The target was a bacterial CENP-V/GFA domain-containing protein: MSVTGRCFCGAVRFEFGQPPLAARACWCRDCQYLSSGNASVNAIFRTEGFRLSGTVAEYVSQADSGATMRRRFCPTCGTPLFAHSVDRPDVMVVRVGALDDPALGRPGGYIWTGSAPDWGHVDPTLENCPGQPGAVRRG

The starting binder was a nanobody of 117 residues: QLQLVESGGGLVQAGGSLRLSCTASGSTKNAGWFRQGPGKEREFVAVIYSNGGGTYYVDSVKGRFTISRDNAKNTLYLQMNSLKSEDTAVYYCAARKSYFDYDWAYWGKGTRVTVSS

Backbone model:
Amino acid sequence: MSVTGRCFCGAVRFEFGQPPLAARACWCRDCQYLSSGNASVNAIFRTEGFRLSGTVAEYVSQADSGATMRRRFCPTCGTPLFAHSVDRPDVMVVRVGALDDPALGRPGGYIWTGSAPDWGHVDPTLENCPGQPGAVRRG
Amino acid sequence: QLQLVESGGGLVQAGGSLRLSCTASGSTKNAGWFRQGPGKEREFVAVIYSNGGGTYYVDSVKGRFTISRDNAKNTLYLQMNSLKSEDTAVYYCAARKSYFDYDWAYWGKGTRVTVSS
């Protein structure tokens, strides 16, 4: 199976050889900046089998969790595409809006719900966490 | 600790069918099947997502294999029809206990499927 996606303008395209491990919505403040004030819906993939065409730009930042995050986007159209933790090169985040099949981005849970504004959607029937789920599991 | 135990492997002639089972020691979220053929790396076969996310298959098994689950029995299934010699592999089930697990967190030890021509 090939899971594909692209930036808005099409200059960056990517694929994975298997579907995402999971998807979740993140309400941390960094994600709010990147998603125009909403949660970012992020699909988590194994990095193995990732293929990329086109050029991405990168912004490196330190998350409140202490993780160094490489945030990648299209330099032509600005579409946010990927995030990588330098501590876990074996997985990566894809911003669900870049997937060709958005059904693969159905969130199974919400994180950093403590940072959501009072109008921010959180489905209370799903798993949720007010901050980052267990530091060991983020590893 | 979540434990996963596969069963149902065996020898089958090409064109035949097998049903694999994977019994988990507790509830799971997303779950799937992987396989490793002789001299090859482990590859994705099928996944079933919880919460209405559906099922997905590697192209080589699409239309022939069906993944399903019985949550009351904590059991994942893989129905394999129209088997080909290329399907010969050790089949592993994998699962996540939570949407917050970082990776495929739990793996079985595998069950061998041999497809003879």

Residues are numbered sequentially along each chain, not by an antibody scheme. All structures and binding outcomes here were computed rather than measured.

The site spanned the target's strand residues L21 to R24, the loop just before them, and neighbouring loops around G109 and E127, with the arginines R46, R88 and R137 near the acidic D90. In the starting model, the nanobody's F44, V47 and Y56 lay against target Q18, P19, M1 and L104, while its N30 and Y49 hydrogen-bonded to the target backbone. Its CDR3 loop placed S98, Y99 and F100 around target E127 and residues 101 to 103 beside the arginines.

Trial 1 made the mutation Y102D, replacing a binder tyrosine that rested against target R88 and R137. Predicted affinity rose, and this design became the incumbent. The aspartate stayed against R88 and formed a salt bridge with it, while binder N51 gained a hydrogen bond to the backbone of target P107. A carboxylate probably suited this arginine-rich surface better than a neutral ring did.

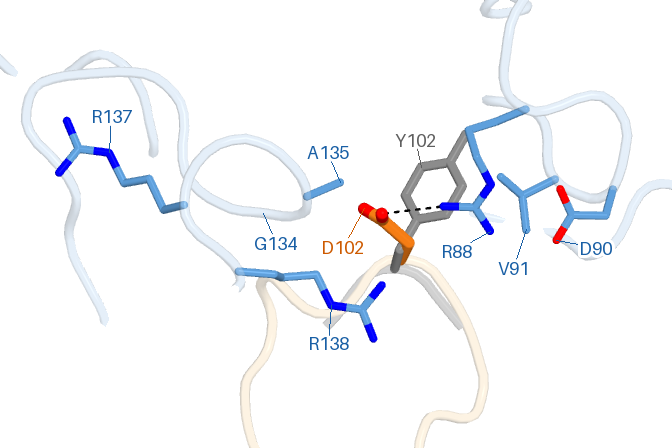
Y102D near target R88, D90 and R137, with the old side chain in gray, the new one in orange and target residues in blue. Each close-up shows one of several predicted models, with close polar atoms joined by dashes; a bond that most other predictions lack is treated as absent in the text.

Trial 2 tried D103E, lengthening a binder aspartate that formed a salt bridge with target R46 and sat near the like charge of target D90. Computed binding went down. The glutamate kept both relationships and also packed against R46. Binder D102 gained a salt bridge to target R24 but lost its packing against R88, and binder F100 stopped packing against R24. The extra methylene may have shifted the loop without relieving the repulsion.

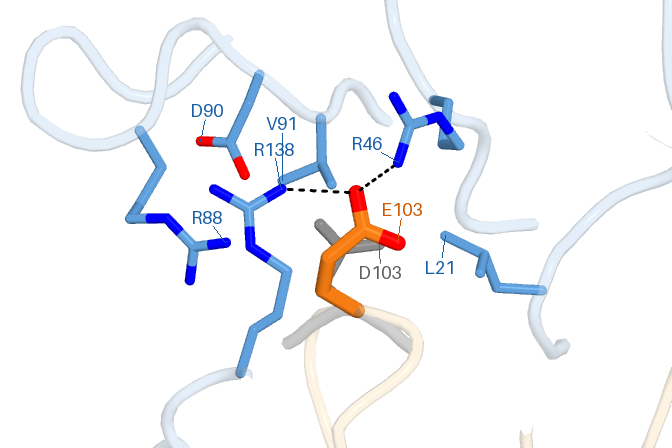
D103E among target R46, R88 and D90.

Trial 3 combined N30S, V47E and N51R. Binder N30 had hydrogen-bonded to the backbone of target L21, V47 had touched target P19, and N51 had bonded to the backbone of target R106 and P107 while contacting R106 and G108. Predicted affinity fell sharply, and the nanobody could no longer be placed reliably. Lost hydrogen bonds, a charge against proline, or an arginine beside R106 could each have contributed, but their effects were not separated.

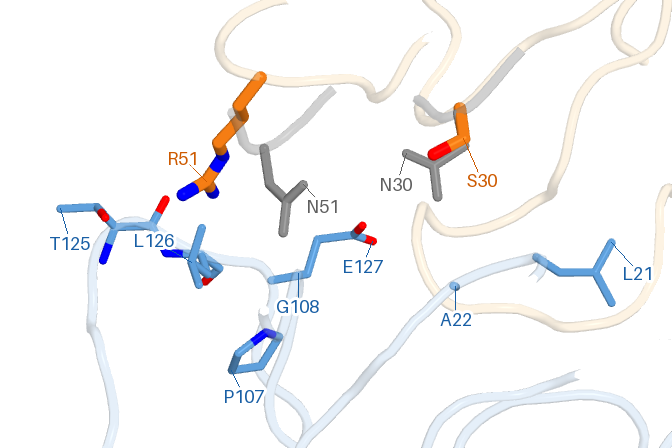
N51R and N30S laid onto the earlier design's pose, near target L21, A22, P107 and G108.

In trial 4, G54R added a long side chain where the binder's glycine had made no consistent contact. Computed binding went down, so the mutation was dropped. The arginine reached target A103, but the backbone hydrogen bond between binder Y99 and target R24 disappeared. A peripheral contact apparently did not make up for that change in CDR3.

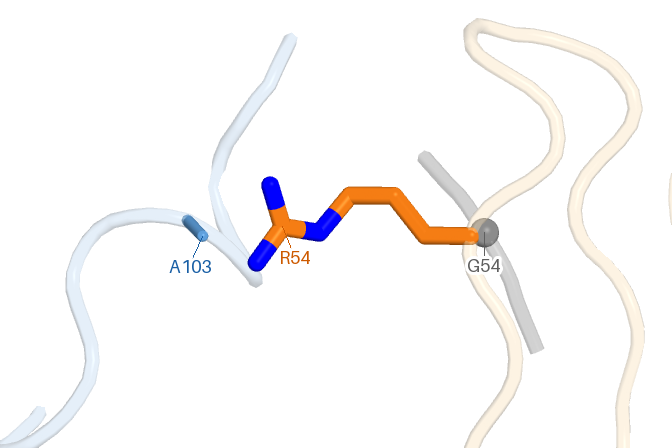
G54R beside target A103.

Trial 5 introduced F100K. The binder's phenylalanine had lain against target R24, G109, Y110, I111, E127, N128, C129 and P133, with a backbone hydrogen bond to R24. The result was a large fall in predicted affinity, with no dependable model of the complex. Lysine probably could not replace the broad face of the ring, and burying its charge would have been costly.

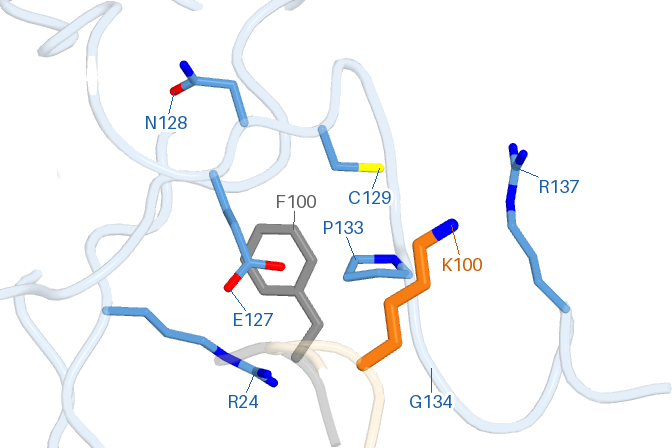
F100K laid onto the earlier design's pose, near target R24, E127, C129 and P133.

Trial 6, S50G, removed the side chain of a binder serine that had no regular contact with the target. Computed binding went down. Glycine made no steady contact either, but binder Y99 lost its packing against target A22 and its backbone bond to R24. The effect was presumably indirect, perhaps through greater flexibility at the base of CDR2.

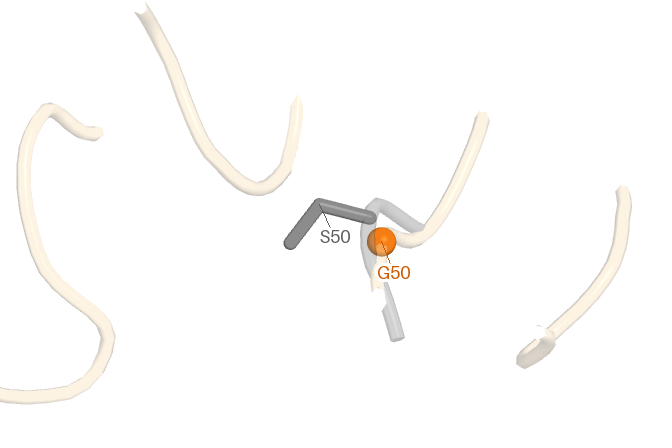
S50G, with no target residue near enough to be drawn.

Trial 7 made A105S at another binder position without a steady partner on the target. Predicted affinity was essentially unchanged, and the incumbent stayed. Serine found no partner of its own, and although binder F100 lost its packing against target R24, that contact seemed to matter little here.

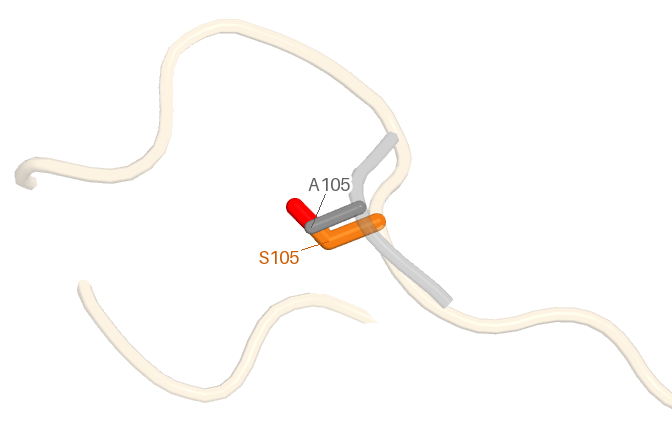
A105S, with no target residue in drawing range.

Trial 8 changed three CDR3 residues through F100Q, D101Y and D103L. Binder F100 had filled the pocket between the target loops, binder D101 had only grazed target R24, and D103 had paired with target R46. Computed binding went down steeply, and no convincing pose emerged. Removing the ring and two negative charges from beside a basic surface offered a plausible explanation, though no single mutation could be blamed.

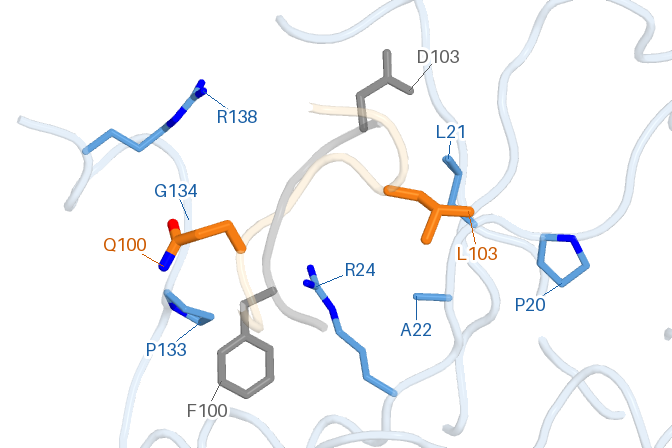
F100Q and D103L laid onto the earlier design's pose, near target L21, A22, R24 and P133.

Trial 9 tested F100L, putting a smaller hydrophobic side chain where the ring had reached from target I111 to C129 and P133. Predicted affinity fell. Leucine retained the backbone bond to target R24 but packed only against E127 and P133. Binder D102 and D103 gained salt bridges to target R24 and R88, respectively, while the N51 bond to P107, the Y99 bond to R24 and the D102 packing against R88 were lost. Leucine probably underfilled the pocket, and the added charge pairs did not compensate.

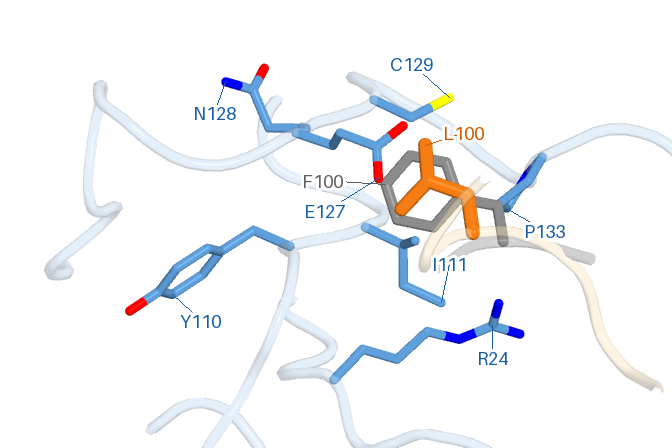
F100L among target R24, Y110, I111, E127 and P133.

Trial 10 brought together N30D, G54A and the reversion D102Y. Binder N30 had bonded to the backbone of target L21, G54 had lacked a steady contact, and D102 had formed the salt bridge with target R88. Computed binding went down a long way, leaving no trustworthy pose. Tyrosine could not keep that salt bridge, and aspartate could not donate a hydrogen bond as asparagine can, but each mutation's share remained unknown.

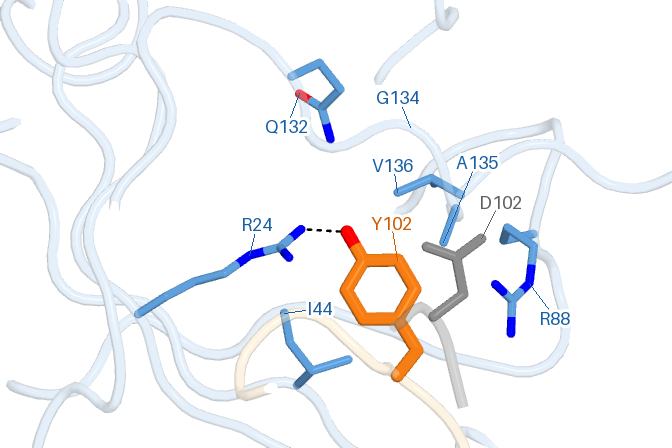
D102Y with target R24, I44, R88 and V136.

With F100V, trial 11 substituted a short, branched residue for the ring that lay between the target's G109 and E127 loops. Predicted affinity fell heavily, and the binding mode became uncertain. Valine probably reached even less of the pocket than leucine had, suggesting that size and shape mattered along with hydrophobicity.

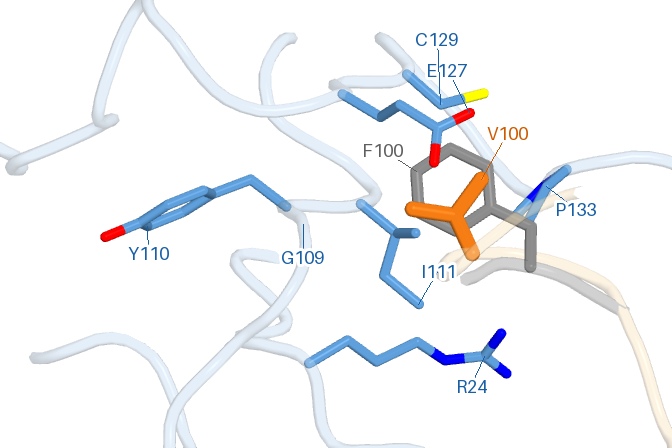
F100V with target R24, G109, I111, E127 and P133.

Trial 12 made S98N, replacing the binder hydroxyl that hydrogen-bonded to target E127. Computed binding went down. Asparagine held no consistent contact, and binder Y99 lost its backbone bond to target R24, F100 its contact with C129, and D102 its packing against R88. The larger amide probably could not reproduce the serine's geometry.

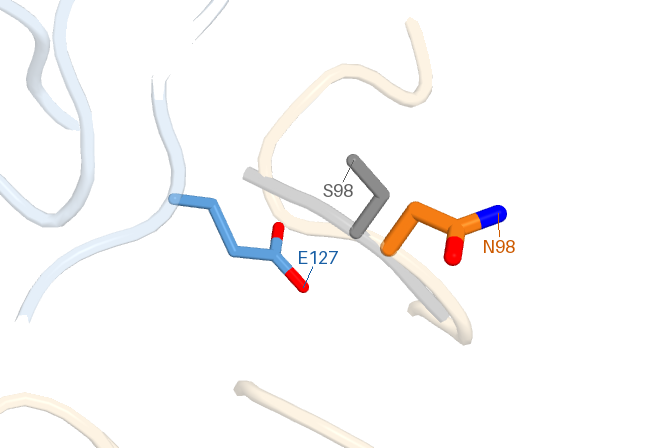
S98N beside target E127.

In trial 13, G52L replaced a binder glycine that just brushed target R106. Predicted affinity fell markedly, and the complex could not be modelled with confidence. So light a contact did not explain the result, though the CDR2 turn may have needed glycine's small size or backbone freedom.

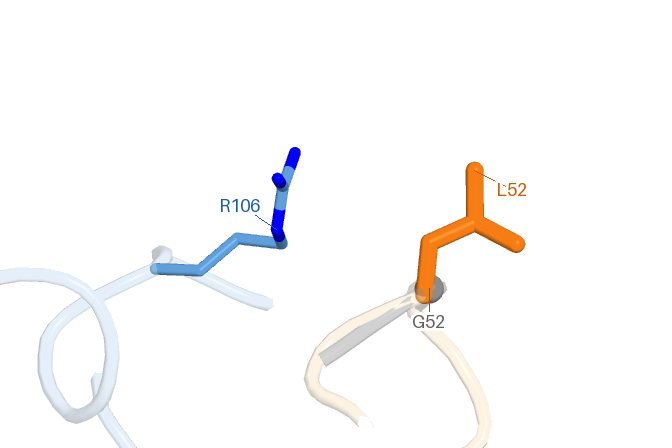
G52L with target R106.

Trial 14 combined G54R, R96I and D103E. Binder G54 had no steady partner, R96 lay against target L21, and D103 paired with target R46 near D90. Predicted affinity rose substantially, and all three mutations joined Y102D in the new incumbent. R54 touched target A103, I96 packed against L21, and E103 formed salt bridges with R88 and R137 instead of R46, though it remained near D90. Binder D101 and D102 gained backbone hydrogen bonds to target R24 and R46, respectively, while F100 lost its packing against R24 and D102 its packing against R88.

G54R and D103E had each lowered computed binding alone, which pointed to R96I or to cooperation among the mutations. Isoleucine offered L21 a nonpolar partner and removed a positive charge from a loop facing arginines, perhaps letting the glutamate settle differently. R96I was never tested alone, however.

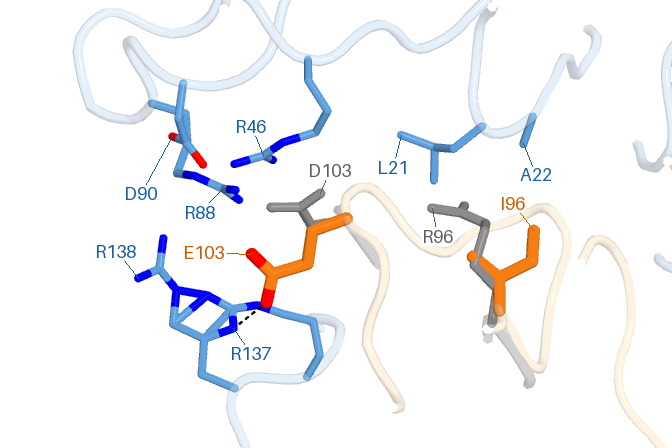
D103E and R96I among target L21, R46, R88, D90 and R137.

Trial 15 made the reversion R54G, removing the binder arginine that touched target A103. Computed binding stayed about level, and the incumbent was retained. Glycine made no steady contact, so the arginine appeared dispensable, and the preceding gain probably came from R96I, with or without help from D103E.

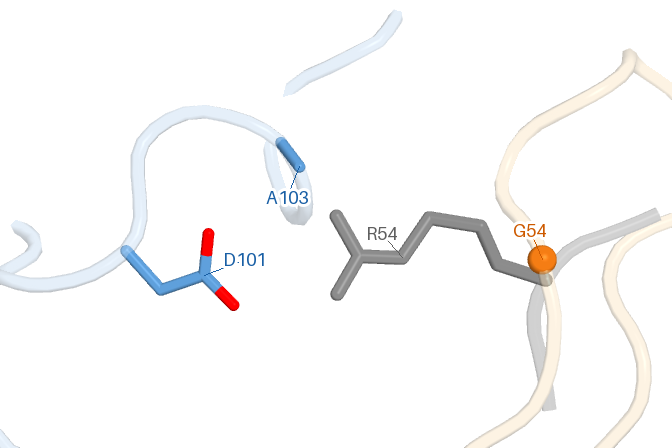
R54G near target D101 and A103.

The best design was that of trial 14, carrying G54R, R96I, Y102D and D103E, with a confidently modelled interface and predicted affinity far above that of the start: QLQLVESGGGLVQAGGSLRLSCTASGSTKNAGWFRQGPGKEREFVAVIYSNGGRTYYVDSVKGRFTISRDNAKNTLYLQMNSLKSEDTAVYYCAAIKSYFDDEWAYWGKGTRVTVSS

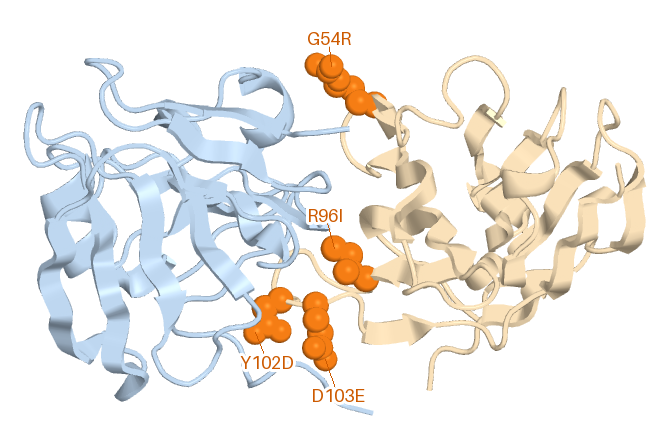
The final complex, with the target in pale blue, the binder in pale orange and side chains that differ from the start as orange spheres.

Taken together, the predictions favored a binder with phenylalanine at position 100, filling the pocket formed by target G109 to I111, E127 to C129 and P133. Beside it, they favored a small hydroxyl at 98 for target E127 and a CDR3 backbone able to bond with R24. The target's R88 and R137 were best met by acidic residues: aspartate at 102 and glutamate at 103, the latter favored only alongside isoleucine at 96 against target L21. Binder N30, Y49 and N51 supplied hydrogen bonds to the target backbone, and F44, Y56, Y99 and W104 supplied aromatic packing, although none was tested singly. Position 54 accepted glycine or arginine in the final setting, and 105 had tolerated serine. The predictions argued against smaller or charged residues at 100, asparagine at 98, bulk at 52 and glycine at 50.